Engineer: The target is a SMODS and SLOG-associating 2TM effector domain-containing protein from Gammaproteobacteria.

Target sequence: MSQSELLEKWRRMIVRLQIEHEVGARDFEKFSWKLGIPCVALSAVVSASAFSSIANSELVWPRYLAAGFSILTLVLSSLQTFLNFDSRAAAHQDAAEKLGAMAREIQEELASGKQDGSLGAVVTDLRKRLDAVLADAPTLPKSTIRRLGAGGGVPGDLARQEQDSVSV

Starting minibinder: LEILEYIFNDPEAREFVLELFAEQLRRLRERAEEDGDEGGRRRYLFQLFLLAFNASAFYAVVTGDPSYLFAN

The two are predicted to dock like this:
């Protein structure tokens, strides 16, 4: 196997990993949004209940609703912080950006017409950088991997990008 | 509901819940200050504002003092 063939094989793998991380980033972004919507809805209920309690102190139910839902909002906010979906989405997006840059760099090196013998330093540098990126990259959820295996859930721009990288 | 009545009637329980609100508010503020991404920072600041309002509403309904809501 020549070094240019090895680089092309690595480019295909890197593009695949980039797609997986971009899908993962979008999945975690959606999960973060799904937690945020209930927080806003609960805050609206708390607001209505709190003002109703103040305006009509005879009723106890608005006080219980306001206190109960405010505590529920606290629990949900703490859960968002613990799960940290926004940070996990950002980490996946960062990994995808680094992998995309590496794939473009490999494509540039191959297009430059360098001989296989001169690619040894490039191969070593890229291996080190790939290992560093993969060491920092978060693990994809099993559900995301399952969806990609089924061929669904890949956005059209990402599928076109993967198709373009294969066609060379 | 019985847990809520306990919290309403026990000043130590009320202070514990308020301290939990304060802790989460500190965590959200810390994350908003550390996040270099403008979009992420706005999201944490929005969550901070919502939680602060929820904490104020809890305090107001537990103590019967609505002035805290008007301050926010």
């Amino acid at each position: 196997m020549s070094q240019s063939e090895l680089l092309e094989k690595w480019r295909r793998m890197i593009v695949r990993l980039q797609i997986e991380h971009e899908v993962g980033a979008r999945d975690f972004e959606k999960f973060s949004w799904k937690l945020g919507i209930p927080c806003v809805a609960l805050s609206a209920v708390v607001s209505a209940s709190a003002f109703s309690s103040i305006a009509n102190s005879e009723l106890v139910w608005p006080r219980y609703l306001a206190a109960g839902f405010s505590i529920l909002t606290l629990v949900l906010s703490s859960l968002q912080t613990f799960l940290n979906f926004d940070s996990r989405a950002a980490a996946h997006q960062d990994a995808a950006e680094k992998l995309g840059a590496m794939a473009r760099e490999i494509q540039e090196e191959l297009a430059s017409g360098k001989q296989d013998g001169s690619l040894g330093a490039v191969v070593t540098d890229l291996r080190k950088r790939l290992d560093a990126v993969l060491a920092d990259a978060p693990t994809l959820p099993k559900s995301t991997i399952r969806r990609l295996g089924a061929g669904g859930g890949v956005p059209g721009d990402l599928a076109r990008q993967e198709q373009d990288s294969v066609s060379v | 509901l019985e847990i809520l009545e306990y919290i309403f009637n026990d000043p130590e329980a009320r202070e514990f819940v308020l301290e939990l609100f304060a802790e989460q508010l500190r965590r959200l503020r810390e994350r908003a200050e550390e996040d270099g991404d403008e979009g992420g920072r706005r999201r944490y600041l929005f969550q901070l504002f919502l939680l602060a309002f929820n904490a104020s509403a809890f305090y107001a309904v537990v103590t019967g003092d609505p002035s805290y809501l008007f301050a926010n």

Analyst: All structures and effects here are computed, not measured, with each effect drawn from comparing predicted interfaces.

Engineer: Imagine the starting binder with only F21Q+F58L changed. How does its affinity compare?

Analyst: Predicted affinity is lower, so the start remains the working design. Binder F21, in helix 2, rests against target S70 and L74, while binder F58, in helix 3, covers target A67 and I71. The mutant cannot be placed reliably. Trading these rings for a polar amide and a smaller side chain probably weakens hydrophobic packing.

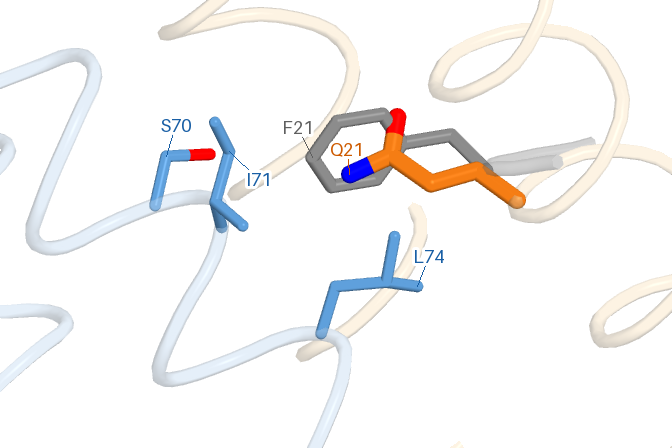
F21Q is shown with the old side chain gray, the new one orange, and target S70, I71 and L74 blue. In every panel, a dashed line is a polar contact in that particular model; only those that persist from model to model count as bonds in the text.

Engineer: Does Q24H+N54S improve binding, or is it a liability?

Analyst: It's a predicted liability and is dropped. In helix 2, binder Q24 hydrogen-bonds to target S77, S78 and T81; in helix 3, binder N54 bonds to target S43. The new contacts are uncertain, but a rigid histidine ring and a short serine may miss hydroxyls that the amides reach.

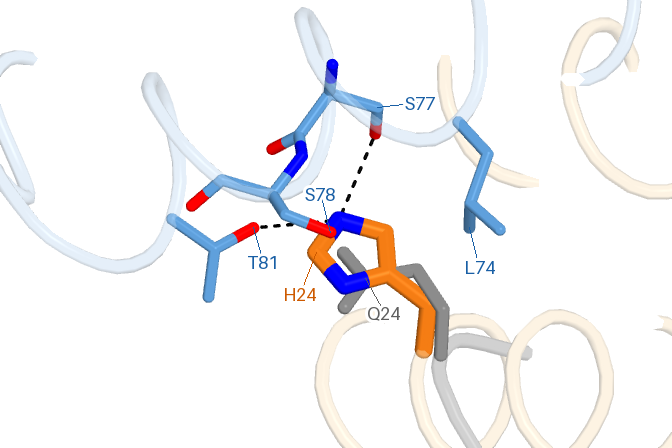
Q24H appears beside target L74, S77, S78 and T81.

Engineer: Following F8L+L50N, how does the binder compare with the working design?

Analyst: It's expected to bind comparably, and the pair isn't kept. In helix 1, leucine retains F8's contacts with target Y64 and A67 but loses R63, and binder L4 slips off target A67. In helix 3, position 50 exchanges packing against target V40 for a hydrogen bond to target S43, which may offset those losses.

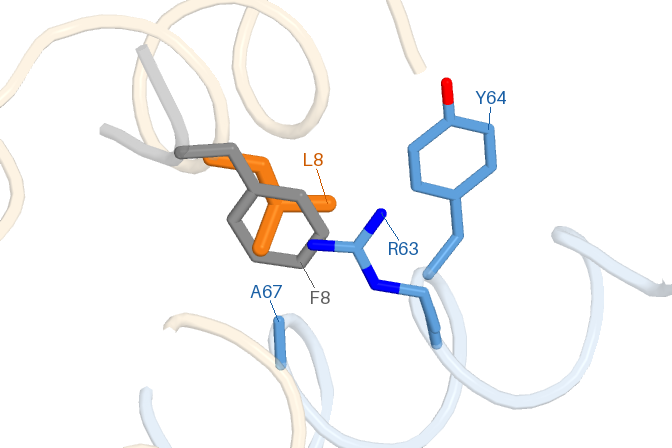
F8L is drawn with target R63, Y64 and A67.

Engineer: What verdict would you give R43P+N54P?

Analyst: Unfavourable; predicted binding goes down, so the working design stands. Binder R43 forms a salt bridge with target D86, and binder N54 bonds to target S43. No dependable complex emerges for the mutant. Proline can supply neither interaction, and two prolines are likely to disrupt helix 3.

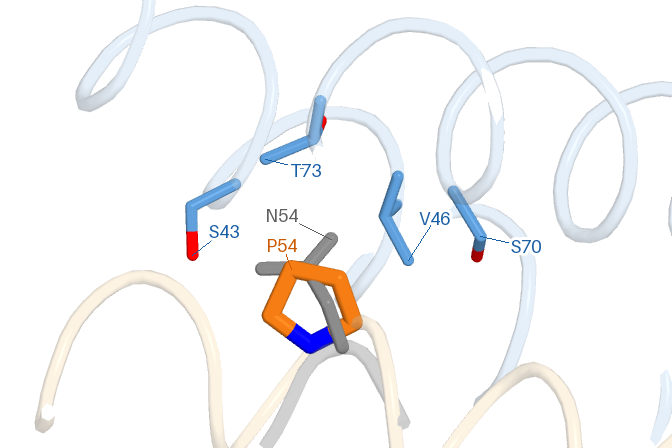
N54P is shown among target S43, V46, S70 and T73.

Engineer: Suppose the only difference is L20E+Y44K. What happens to affinity?

Analyst: Computed affinity falls, and neither mutation stays. Binder L20, in helix 2, only grazes target L74, as binder Y44, in helix 3, does target N84 and D86. Such light contacts explain little, and the mutant's placement is unresolved. A charge beside the target's leucine could be costly.

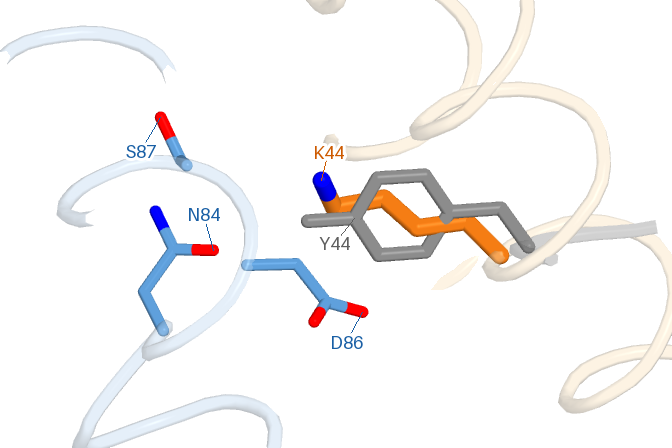
Y44K appears with target N84, D86 and S87.

Engineer: Is I7L+E33G+L51F+N54V a help or a liability?

Analyst: A liability in the predictions, so all four are discarded. Binder I7 brushes target I71, binder E33 has no stable partner, and binder L51 leans on target L74. Valine cannot reproduce N54's hydrogen bond to target S43, a plausible cost, but with four mutations and no trustworthy structure the cause stays open.

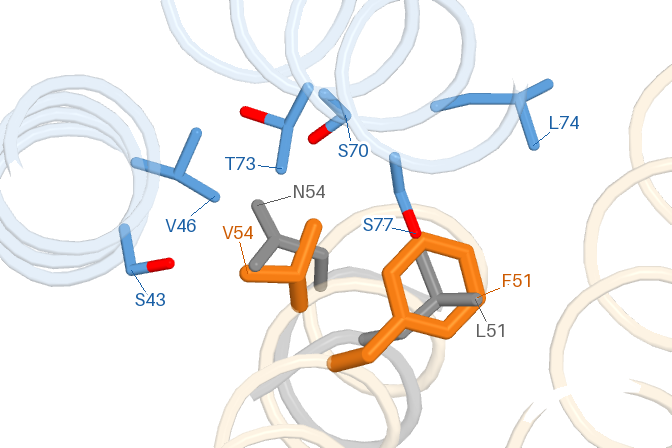
N54V+L51F is drawn with target S43, V46, S70, T73, L74 and S77.

Engineer: After L4M+I7H, how does binding compare?

Analyst: Modelled binding is about the same, and the working design is unchanged. Binder L4 nestles against target Y64, A67 and G68, whereas methionine only skims Y64. Histidine loses I7's faint contact with target I71, while binder L20 settles against target L74. This end of helix 1 seems tolerant.

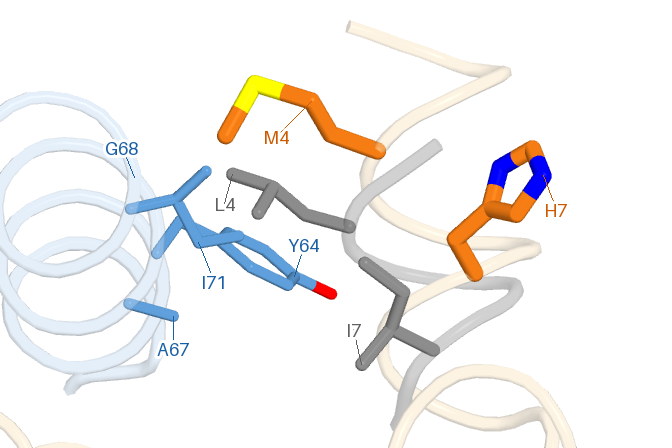
L4M+I7H is shown beside target Y64, A67, G68 and I71.

Engineer: What's your verdict on Q24N+L69I?

Analyst: Unfavourable; binding is expected to drop, and the pair is set aside. The mutant's geometry is uncertain, but asparagine is one carbon shorter than glutamine and may fall short of target S77, S78 and T81. Isoleucine's different branching could also disturb helix 4, where binder L69 meets target F51.

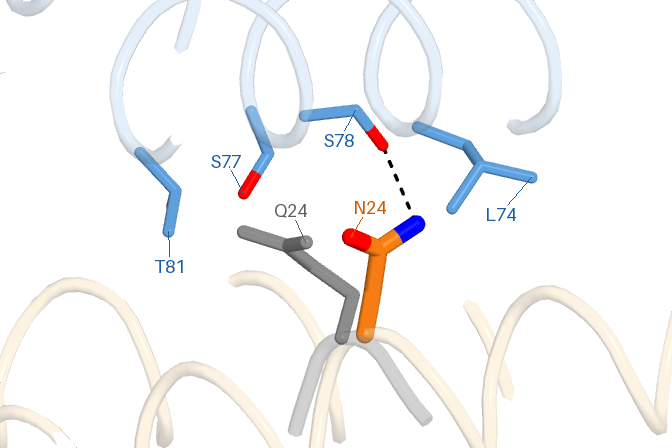
Q24N appears with target L74, S77, S78 and T81.

Engineer: Picture the working design with just L20T+L28S. How does affinity compare?

Analyst: It's predicted to be lower, so both helix 2 leucines stay. Binder L20 lightly touches target L74, and binder L28 does the same with target S77 and T81. The mutant has no reliable placement, and these contacts hardly explain the loss. Threonine and serine favour helices less than leucine, so the fold may suffer.

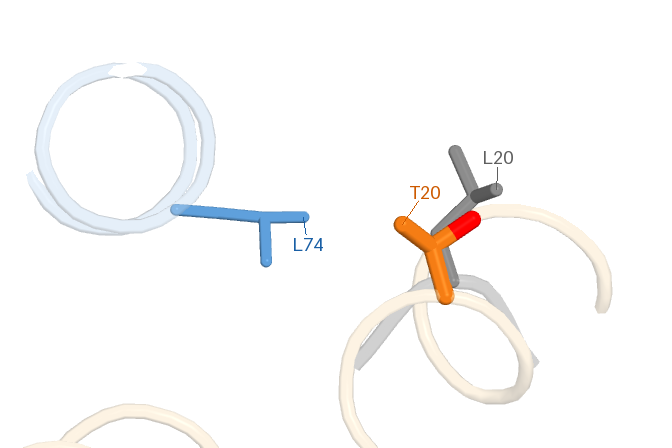
L20T is drawn next to target L74.

Engineer: Does Q24N+R31S improve binding or hurt it?

Analyst: It hurts predicted binding and isn't adopted. In helix 2, binder R31 hydrogen-bonds to target N84 and the backbone of target T81. The new contacts can't be assigned, though both side chains lose reach. Both steps containing Q24N fare worse, suggesting that glutamine's length matters, but neither isolates it.

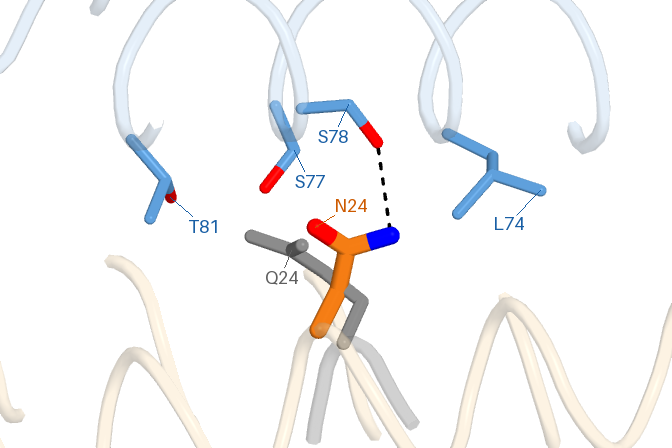
Q24N is shown alongside target L74, S77, S78 and T81.

Engineer: Following L50I+F53H, how does the binder compare?

Analyst: It's predicted to bind better and becomes the working design. In helix 3, position 50 shifts its packing from target V40 to S43. Histidine keeps F53's contact with target S47 and adds a hydrogen bond to it. A polar ring plausibly suits that hydroxyl, although either mutation could supply the gain.

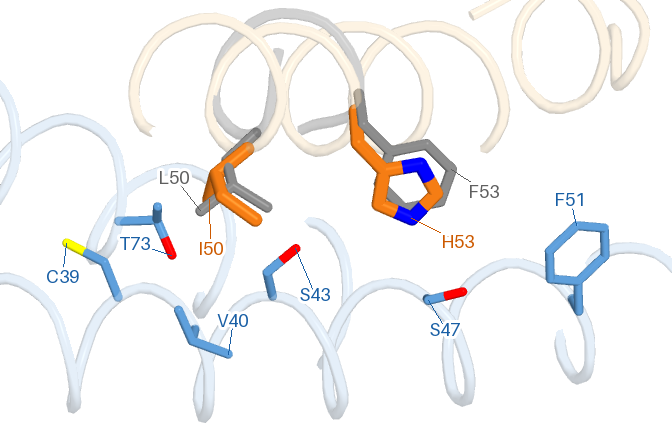
F53H+L50I appears with target C39, V40, S43, S47, F51 and T73.

Engineer: How would you judge N54S+A57L?

Analyst: Strongly unfavourable; computed binding drops sharply, so neither is kept. Binder N54 now hydrogen-bonds to target S43 and T73 and also fits against V46 and S70. One helical turn along, binder A57 just reaches target V46 and A50. The mutant's arrangement is unclear, but serine may be too short to bridge the hydroxyls, and leucine may crowd the site.

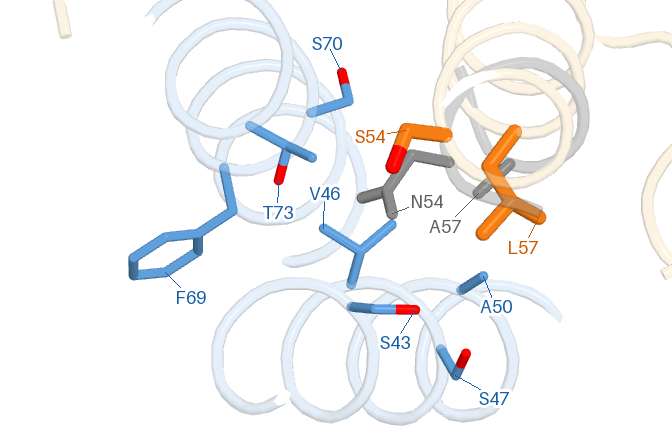
N54S+A57L is drawn with the target's S43, V46, S47, A50, F69, S70 and T73.

Engineer: Imagine changing only Y44L+L69F. Where does affinity land?

Analyst: Higher, by prediction, and both mutations join the working design. Position 44 gives up its marginal contact with target N84 and D86. Binder L69 touches target F51 and I54, and phenylalanine extends that coverage to S47 and A50. Binder F70 also gains packing against target I54, and binder R31 against target T81. The broader aromatic surface is a likely contributor, though it isn't tested alone.

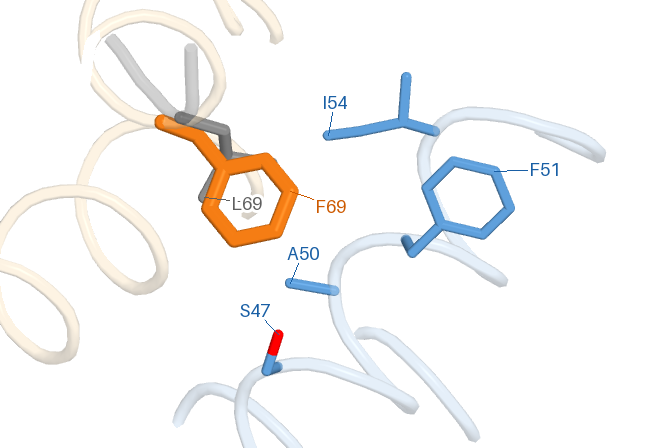
L69F is shown with target S47, A50, F51 and I54.

Engineer: Is N54M+F70R an improvement or a liability?

Analyst: A large predicted liability, so the working design holds. Methionine still fits against target S43, S70 and T73 and adds V46, but N54's two hydrogen bonds vanish. In helix 4, arginine abandons F70's contacts with target F51 and I54. Binder H53 and F69 lose packing too, despite a new bond from binder Q47 to target Q80. Both the polar and the aromatic losses may matter.

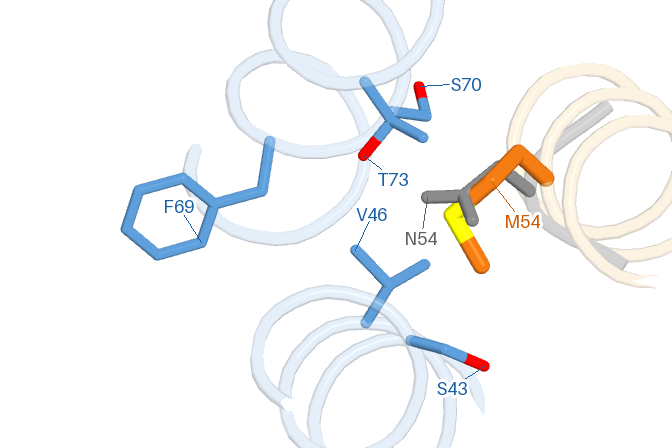
N54M appears among the target's S43, V46, F69, S70 and T73.

Engineer: With D35E+G40L+Q47R+F49A, how does the binder fare?

Analyst: It binds better in the predictions, and all four carry forward. In helix 3, leucine reaches target D86 and S87, where G40 has no lasting contact. Binder Q47 merely grazes target Q80; arginine lies against it, bonds to target T81 and forms a salt bridge with target D86. Binder position 35, in a loop, and position 49 lack steady contacts before and after.

Elsewhere, binder R43 gains a salt bridge to target E29, and target S77 gains contact with binder L51 while losing binder Q24. Added reach and positive charge may suit this acidic patch, but the credit can't be divided.

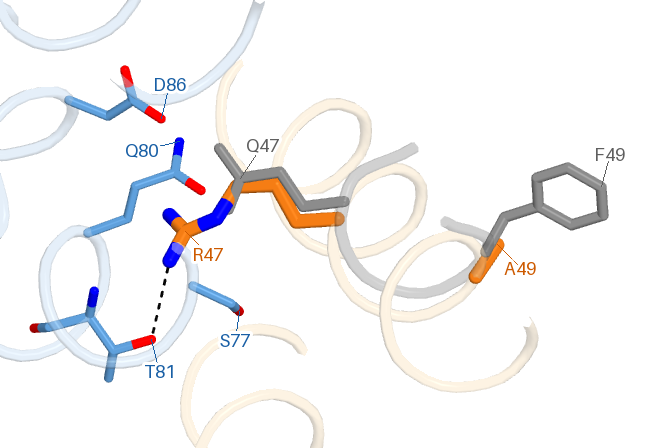
Q47R+F49A is drawn with target S77, Q80, T81 and D86.

Engineer: What verdict does E2G+R31G get?

Analyst: Favourable; modelled binding goes up, and the pair is kept. Binder position 2, in helix 1, has no regular partner either way. Glycine removes R31's hydrogen bonds to target T81 and N84. Binder Q24 regains its packing and bonds with target S77 but loses its bond to S78. Binder R47 loses its bridge to target D86, and binder N54 its bond to target T73. Helix 2 may sit more comfortably, but the contacts don't clearly explain the gain.

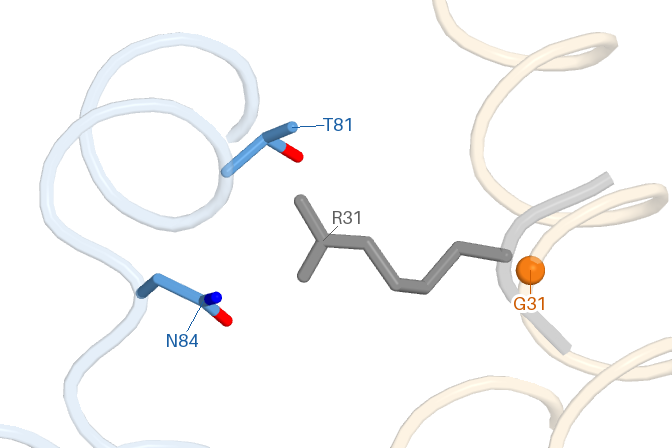
R31G is shown beside target T81 and N84.

Engineer: Which design is best overall?

Analyst: The one combining L50I+F53H, Y44L+L69F, D35E+G40L+Q47R+F49A and E2G+R31G. It has a confidently modelled interface and is predicted to bind far better than the start.

Its sequence is: LGILEYIFNDPEAREFVLELFAEQLRRLREGAEEEGDEGLRRRLLFRLAILAHNASAFYAVVTGDPSYFFAN

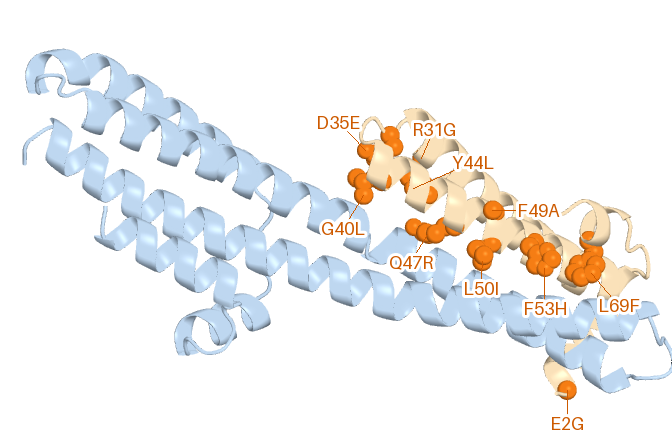
The final complex shows the target in pale blue and the binder in pale orange, with side chains that differ from the start as orange spheres.

Engineer: What does this target want from a binder?

Analyst: The predictions favour hydrophobic coverage of the target's helices. Binder F8, F21, L51, F58 and V61 line the target stretch from R63 to S77, while binder F69 and F70 bring aromatic rings to target F51 and I54.

Within that surface, they favour polar groups that reach the target's hydroxyls: binder Q24 for target S77 and T81, binder H53 for target S47, and binder N54 for target S43. Near the acidic patch, they favour long side chains: binder R43 pairs with target E29 and D86, binder R47 bonds to target S77 and T81, and binder L40 lies against target D86 and A90.

They argue against replacing binder N54 or Q24, since every such step fares worse, though always alongside other mutations. Prolines in helix 3 and polar replacements at binder L20, F21 or F70 also look risky, with the same caveat.